Student: How can a helical binder cover a site that mixes oily side chains, exposed backbone and acidic groups? The target is a bacterial DUF4143 domain-containing protein, possibly just one domain of it, and the binder is a 70-residue minibinder.

Target: MGIENFNNLLAHPVVGGSWEGFVIENIMSVAPARMQPYFYRSAGGAEADLILEFADGKKWAIEIKRNSAPSLSKGFYIACEDIQPDKRFVIYSGKDTFPMGDGVIATSLNAVMEEIMNY

Starting binder: SIILWEMLAVHQNVLRFLKERGISGHEAKRLYVKYNNKAMNSPESEFQRIFDEFIKEMKELVEELLRRAA

Here is the predicted structure of the unmutated complex.
């Protein structure tokens, strides 16, 4: 069975969604097979939109923002103290990469996808 | 935009198709990231043209990958 039916790959129903959903689906589309994503929240006020746990036990914490001027939330700071992730990102709508303090890097979705593919 | 979601859906379908055949998805992931980046750095008026280019190149890539695996 060859690719002459490539158009069958296009027949899949398309479901639009949120920016957060788009980011998560894109990350999963380039992720290693055994990487596990999850949401993190604690009674102590921690909140992180996305934690990536890799097969070797390393963790990345990711906050997802829609705007072009990202800020670091208190909940994300607390989540990073709880989890002690190996990498900390804020994915926002801009294309520039810059440090936000406390080891947190603001960057684009594409840049994070590249980091994952190089894992 | 719905076009960005359509590009993602095609990419996911291609990855599934290749995985079912034991073919590496690495080149397909590279091509998708290239076109996703191009679209995200372009005005929405360009999305349909970028999508059409992506479809053409992805089809050619999948055909080449199938030939290599045969």

Tutor: It has to bury nonpolar surface while leaving polar groups a partner or access to water. All structures and binding effects here are computed, not measured. Each design mutates the reference, meaning the best binder so far.

Student: What does Trp5Tyr, in the binder's first helix, do?

Tutor: The modelled interaction gets weaker. Tryptophan lies against target Val14, Gly16, Gly17, Gly21 and Phe22. Tyrosine adds hydrogen bonds to the backbone of target Gly17 and Ser18 but leaves Gly16 and Gly21. Glycines expose a flat surface, which the broader ring probably covers better.

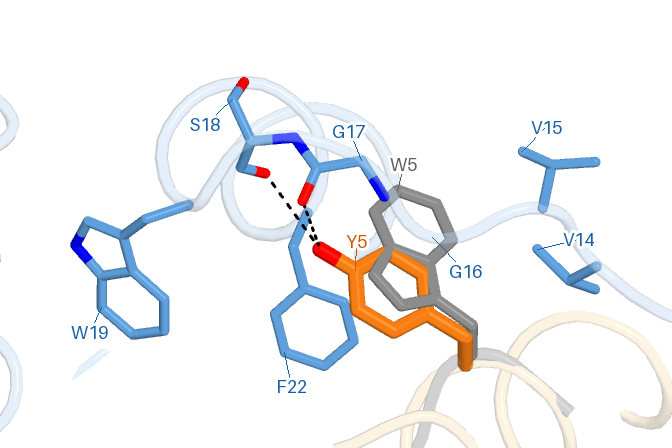
Trp5Tyr near target Val14, Gly17 and Phe22, with the old side chain gray, the new one orange and target residues blue. Dashes in these pictures mark polar contacts in a single prediction; only those that persist from model to model count as bonds in the text.

Student: And Lys29Glu, in the second helix?

Tutor: It is predicted to destabilize the complex greatly. Lysine rests on target Val30 and Met117, while glutamate keeps only Val30. A shorter carbon chain ending in a negative charge seems poorly suited to this nonpolar patch.

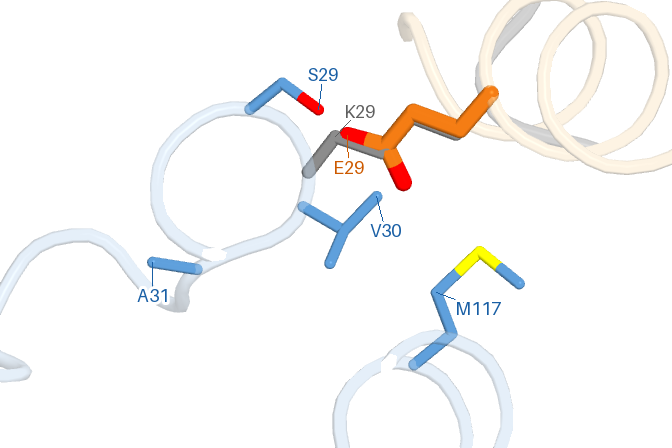
Lys29Glu beside target Val30 and Met117.

Student: What about Leu8Lys + Asn37Tyr?

Tutor: The modelled interaction gets much weaker. Lysine retains leucine's contacts with target Phe22, Glu25 and Asn26 and adds a salt bridge to Glu25. Tyrosine meets target Asn110, as asparagine does. These contacts don't explain the loss.

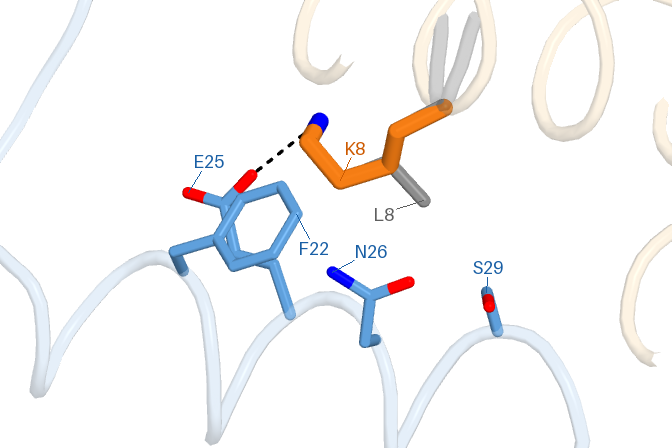
Leu8Lys among target Phe22, Glu25 and Asn26.

Student: And Leu8Lys alone?

Tutor: That suffices for a large predicted destabilization. The salt bridge forms again, but binder Gln12 loses its hydrogen bond to target Glu25, and a new bond from binder Arg30 to target Asn118 doesn't compensate. Lysine may compete for Glu25, and stripping water from its charge is probably costly.

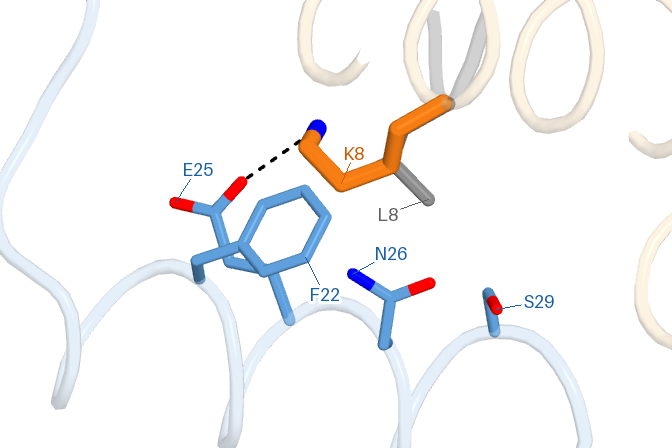
Leu8Lys with target Phe22, Glu25, Asn26 and Ser29.

Student: How does Arg21Val fare?

Tutor: Predicted stability is about the same. Neither side chain at this first-helix position holds a lasting target contact. Elsewhere, binder Phe17 reaches target Met1 and binder Arg30 bonds to target Asn118, without evident benefit.

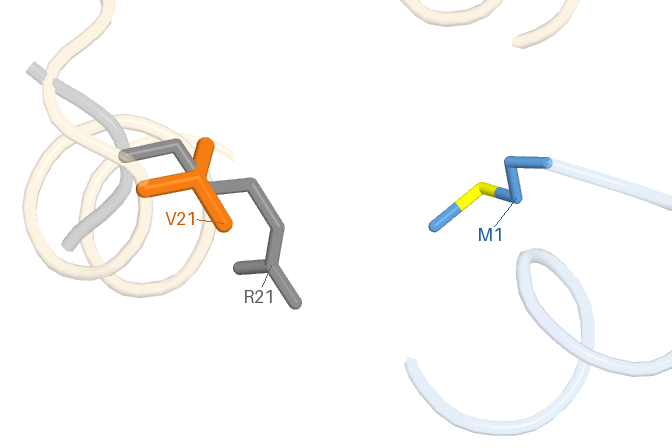
Arg21Val with target Met1.

Student: What happens with Lys29Tyr + Leu66Ile?

Tutor: The modelled interaction gets far weaker, and the binder has no reliable placement, so new contacts can't be described. Lys29 lies on target Val30 and Met117 in the reference, whereas third-helix Leu66 only grazes target Gly2. That makes the rigid ring at 29 the likelier cause, though the pair doesn't isolate it.

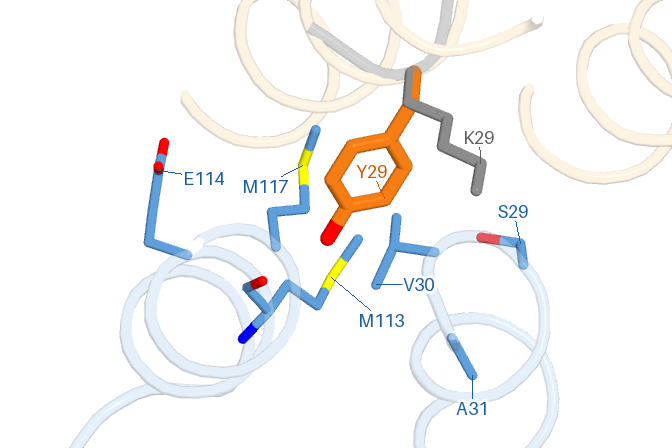
Lys29Tyr laid onto the earlier design's pose, near target Val30 and Met117.

Student: And Lys29Gln + Ile55Trp?

Tutor: This pair is predicted to destabilize the complex. Glutamine keeps target Val30 and bonds to the backbone of target Ser29, but gives up Met117. In the third helix, tryptophan adds target Phe6 to isoleucine's Leu10 contact, while binder Met58 loses Phe6 and binder Leu8 loses target Glu25. Either lost reach at 29 or crowding at 55 could be responsible.

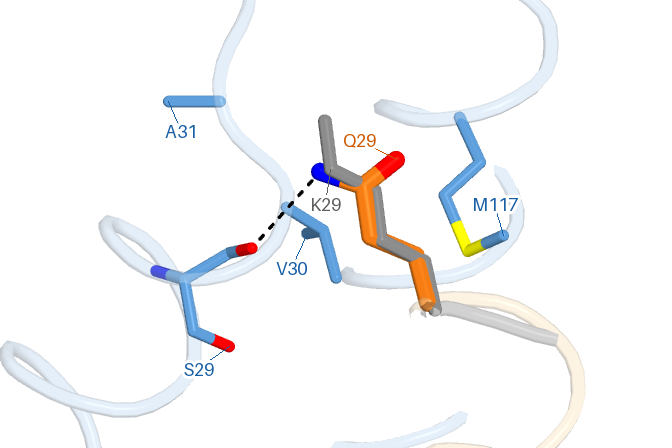
Lys29Gln beside target Ser29, Val30 and Met117.

Student: What does Asn36Leu do in the second helix?

Tutor: The modelled interaction gets stronger, making this the new reference. Asparagine only brushes target Phe22, Asn26, Leu109, Asn110 and Met113. Leucine settles against Phe22, Asn110 and Met113. A similarly sized nonpolar group probably fills this partly oily hollow without burying an unpaired amide.

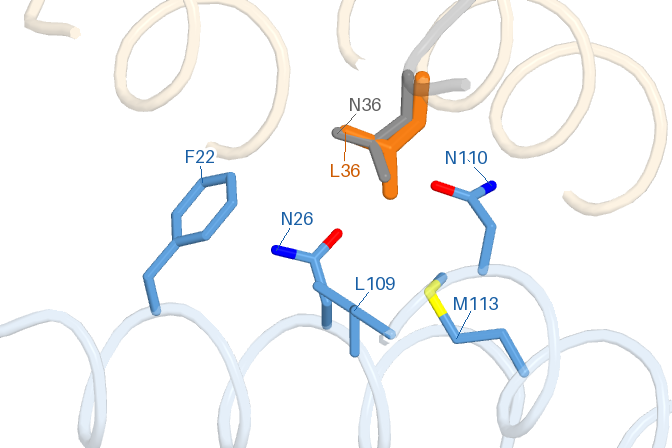
Asn36Leu among target Phe22, Asn110 and Met113.

Student: What about His26Arg, earlier in that helix?

Tutor: The modelled interaction hardly changes. Histidine has no stable contact here, and arginine just skims target Met117. Binder Lys29 gains contact with Met117 and binder Phe17 leaves target Asn5. Position 26 appears peripheral.

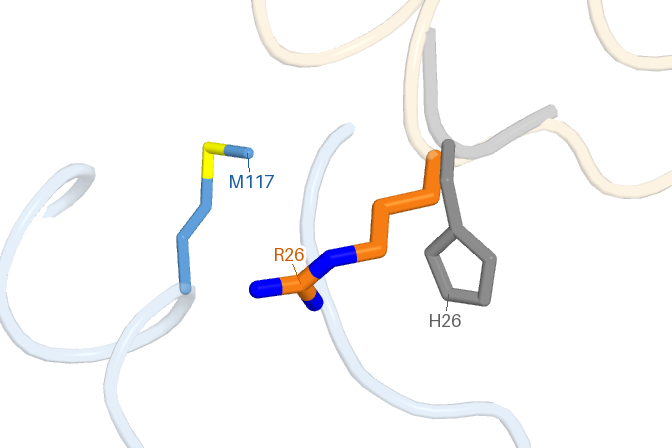
His26Arg near target Met117.

Student: And Asn37Asp + Ile55Glu?

Tutor: Predicted stability stays level. Aspartate eases away from target Asn110, while glutamate still rests on target Leu10, presumably through its carbon chain. Binder Ile2 gains target Val14, and binder Arg30 forms a salt bridge with target Glu114. Both new charges may remain in water.

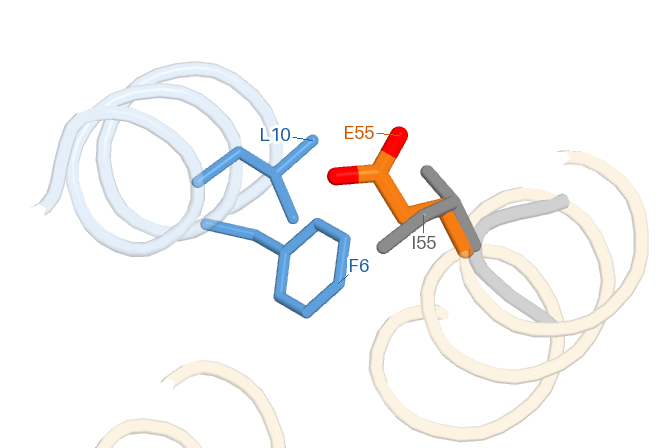
Ile55Glu beside target Phe6 and Leu10.

Student: How about Ala9Lys + Phe17Tyr, both in the first helix?

Tutor: They leave the modelled interaction essentially unchanged. Lysine reaches target Val14, where alanine has no persistent partner. The ring at 17 keeps target Leu9 and swaps Asn5 for Met1. Binder Lys29 and Arg30 also engage target Met117 and Glu114, respectively, so extra contacts need not improve a prediction.

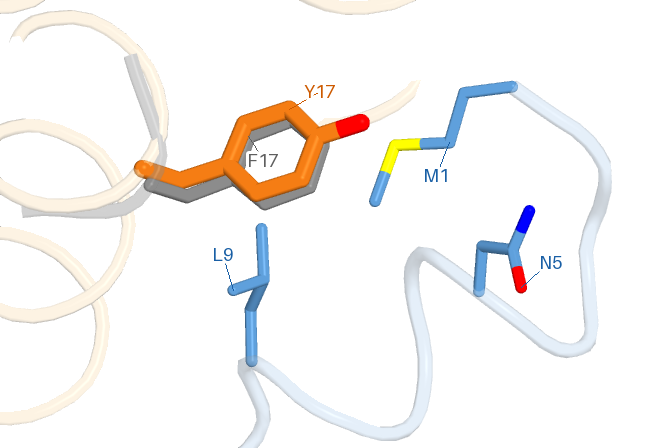
Phe17Tyr near target Met1, Asn5 and Leu9.

Student: And Phe17Tyr + Leu36Lys?

Tutor: The predicted complex is strongly destabilized. Tyrosine keeps target Leu9 but not Asn5. Lysine hydrogen-bonds to target Asn110 and retains Met113, but loses Phe22, while binder Tyr32 loses Met113. Since Phe17Tyr is tolerated in the previous pair, the charge in the oily hollow is the main suspect.

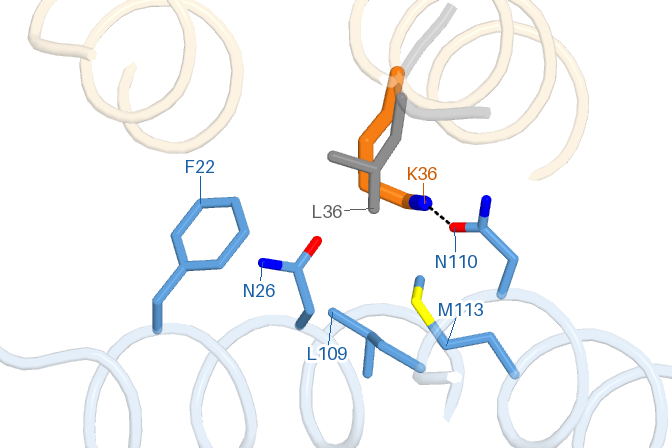
Leu36Lys among target Phe22, Asn110 and Met113.

Student: What comes of His11Leu + Val33Ile?

Tutor: They are predicted to stabilize the complex, and both join Leu36 in the reference. First-helix position 11 only grazes target Ser29, before and after. In the second helix, isoleucine keeps valine's contacts with target Glu114 and Met117, adds Met113, and hydrogen-bonds through its backbone to target Asn110. Binder Ile2, Trp5 and Gln12 also gain contacts. Isoleucine's extra carbon plausibly tightens the fit, but neither mutation is tested alone.

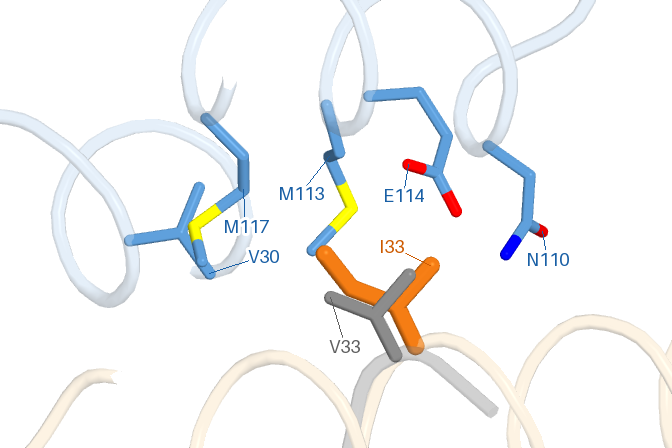
Val33Ile with target Asn110, Met113, Glu114 and Met117.

Student: What about His26Tyr + Ile55Arg?

Tutor: There is no clear shift in the modelled interaction. Histidine now touches target Met117, and tyrosine does likewise. Arginine nearly leaves target Leu10, while binder Asn13 and Met58 lose their packing against target Leu9 and Phe6, respectively. This edge seems forgiving.

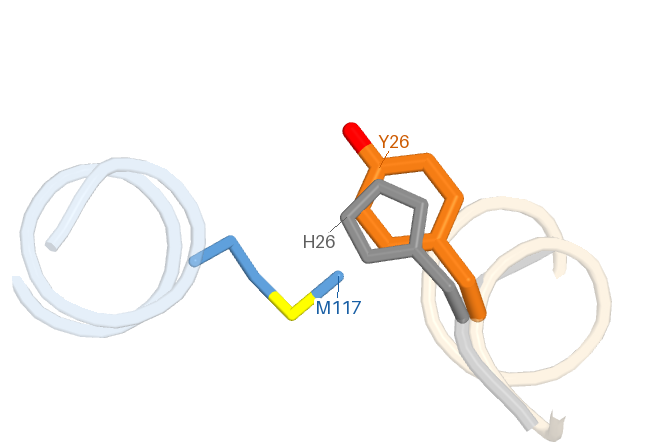
His26Tyr beside target Met117.

Student: And Leu8Lys on this reference?

Tutor: The modelled interaction gets weaker. Lysine keeps target Glu25 and Asn26 and forms its salt bridge, but now leaves Phe22, and binder Gln12 again loses its bond to Glu25. The ion pair apparently cannot repay what it disrupts.

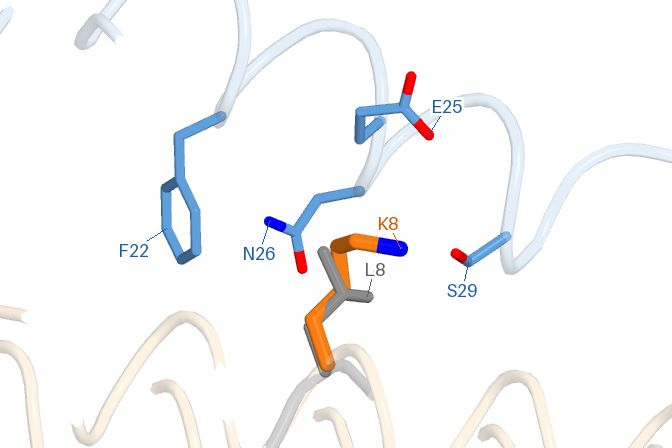
Leu8Lys near target Phe22, Glu25 and Asn26.

Student: What does Phe17Leu do?

Tutor: Predicted stability holds steady. Phenylalanine lies on target Leu9, whereas leucine finds no lasting partner, suggesting that this ring contributes little.

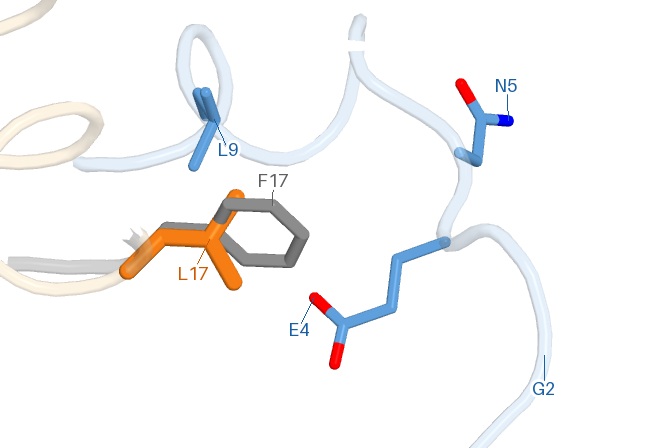
Phe17Leu near target Asn5 and Leu9.

Student: And Lys59Val, in the third helix?

Tutor: The modelled interaction is much the same. Both side chains meet target Phe6, so the charge looks dispensable. Binder Phe17 picks up Phe6 as binder Met58 lets it go.

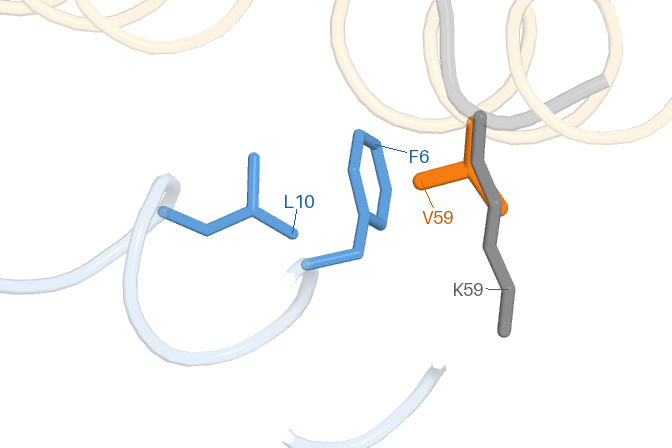
Lys59Val beside target Phe6 and Leu10.

Student: How does Phe17Pro fare?

Tutor: It has no appreciable effect on predicted stability. Proline touches target Met1 instead of Leu9, and binder Ile2 loses target Val14. Proline usually strains a helix because it lacks a backbone NH, so this result is weak reassurance about folding.

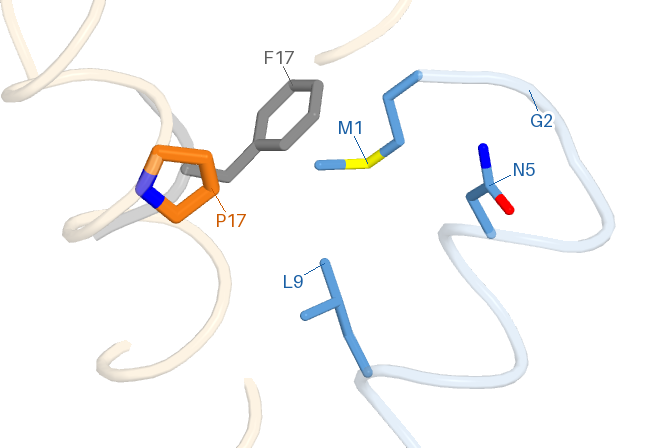
Phe17Pro near target Met1 and Leu9.

Student: What about Asn37Asp alone?

Tutor: The modelled interaction stays about even. Aspartate only brushes target Asn110, against which asparagine rests, and binder Asn41 loses target Lys95. Neither contact seems essential.

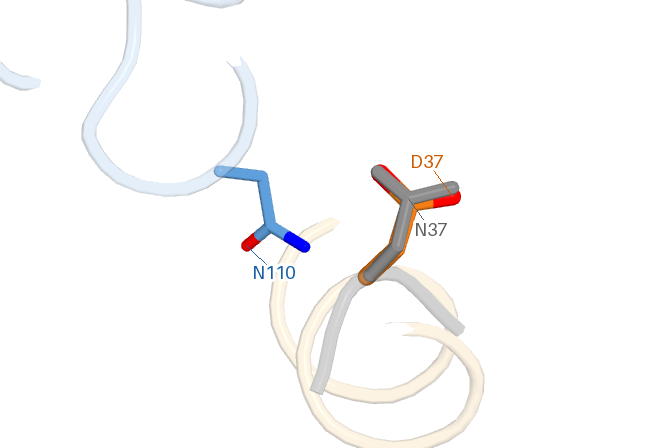
Asn37Asp beside target Asn110.

Student: Which design is best overall?

Tutor: The one carrying His11Leu + Val33Ile + Asn36Leu. Its modelled interaction is far stronger than the starting binder's, and its interface is predicted with confidence.

Final binder: SIILWEMLAVLQNVLRFLKERGISGHEAKRLYIKYLNKAMNSPESEFQRIFDEFIKEMKELVEELLRRAA

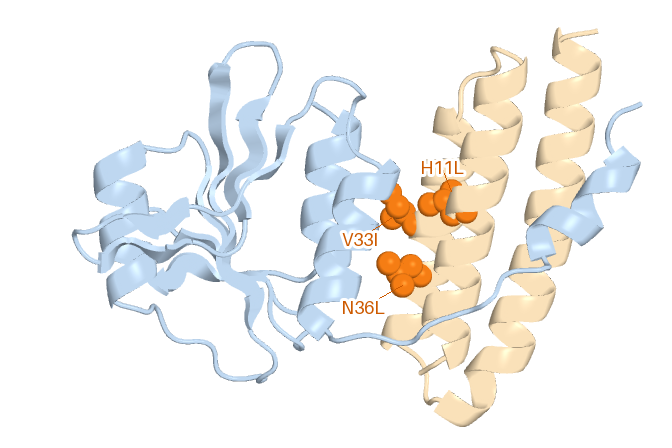
The final complex, with the target pale blue, the binder pale orange and side chains that differ from the start as orange spheres.

Student: So what does this target want from a binder?

Tutor: The predictions favor close nonpolar packing from the first two helices. In the first, that means the broad ring of Trp5 over the target's glycines and Phe22, with Leu8 alongside and Gln12 free to hydrogen-bond to target Glu25. In the second, they favor Leu36 against target Phe22 and Met113, and a long, flexible Lys29 across target Val30 and Met117. Ile33 probably helps, though its predicted gain is shared with Leu11.

The third helix covers target Phe6 and Leu10 with some latitude. Binder positions 17, 21, 26, 37, 55 and 59 accept at least some substitutions with little predicted change, in certain cases only tested in pairs.

The predictions argue against a smaller ring at 5, lysine at 8, glutamate at 29 and, less certainly, other replacements at 29 or lysine at 36. Above all, they discourage giving up a snug nonpolar fit for an extra hydrogen bond or salt bridge.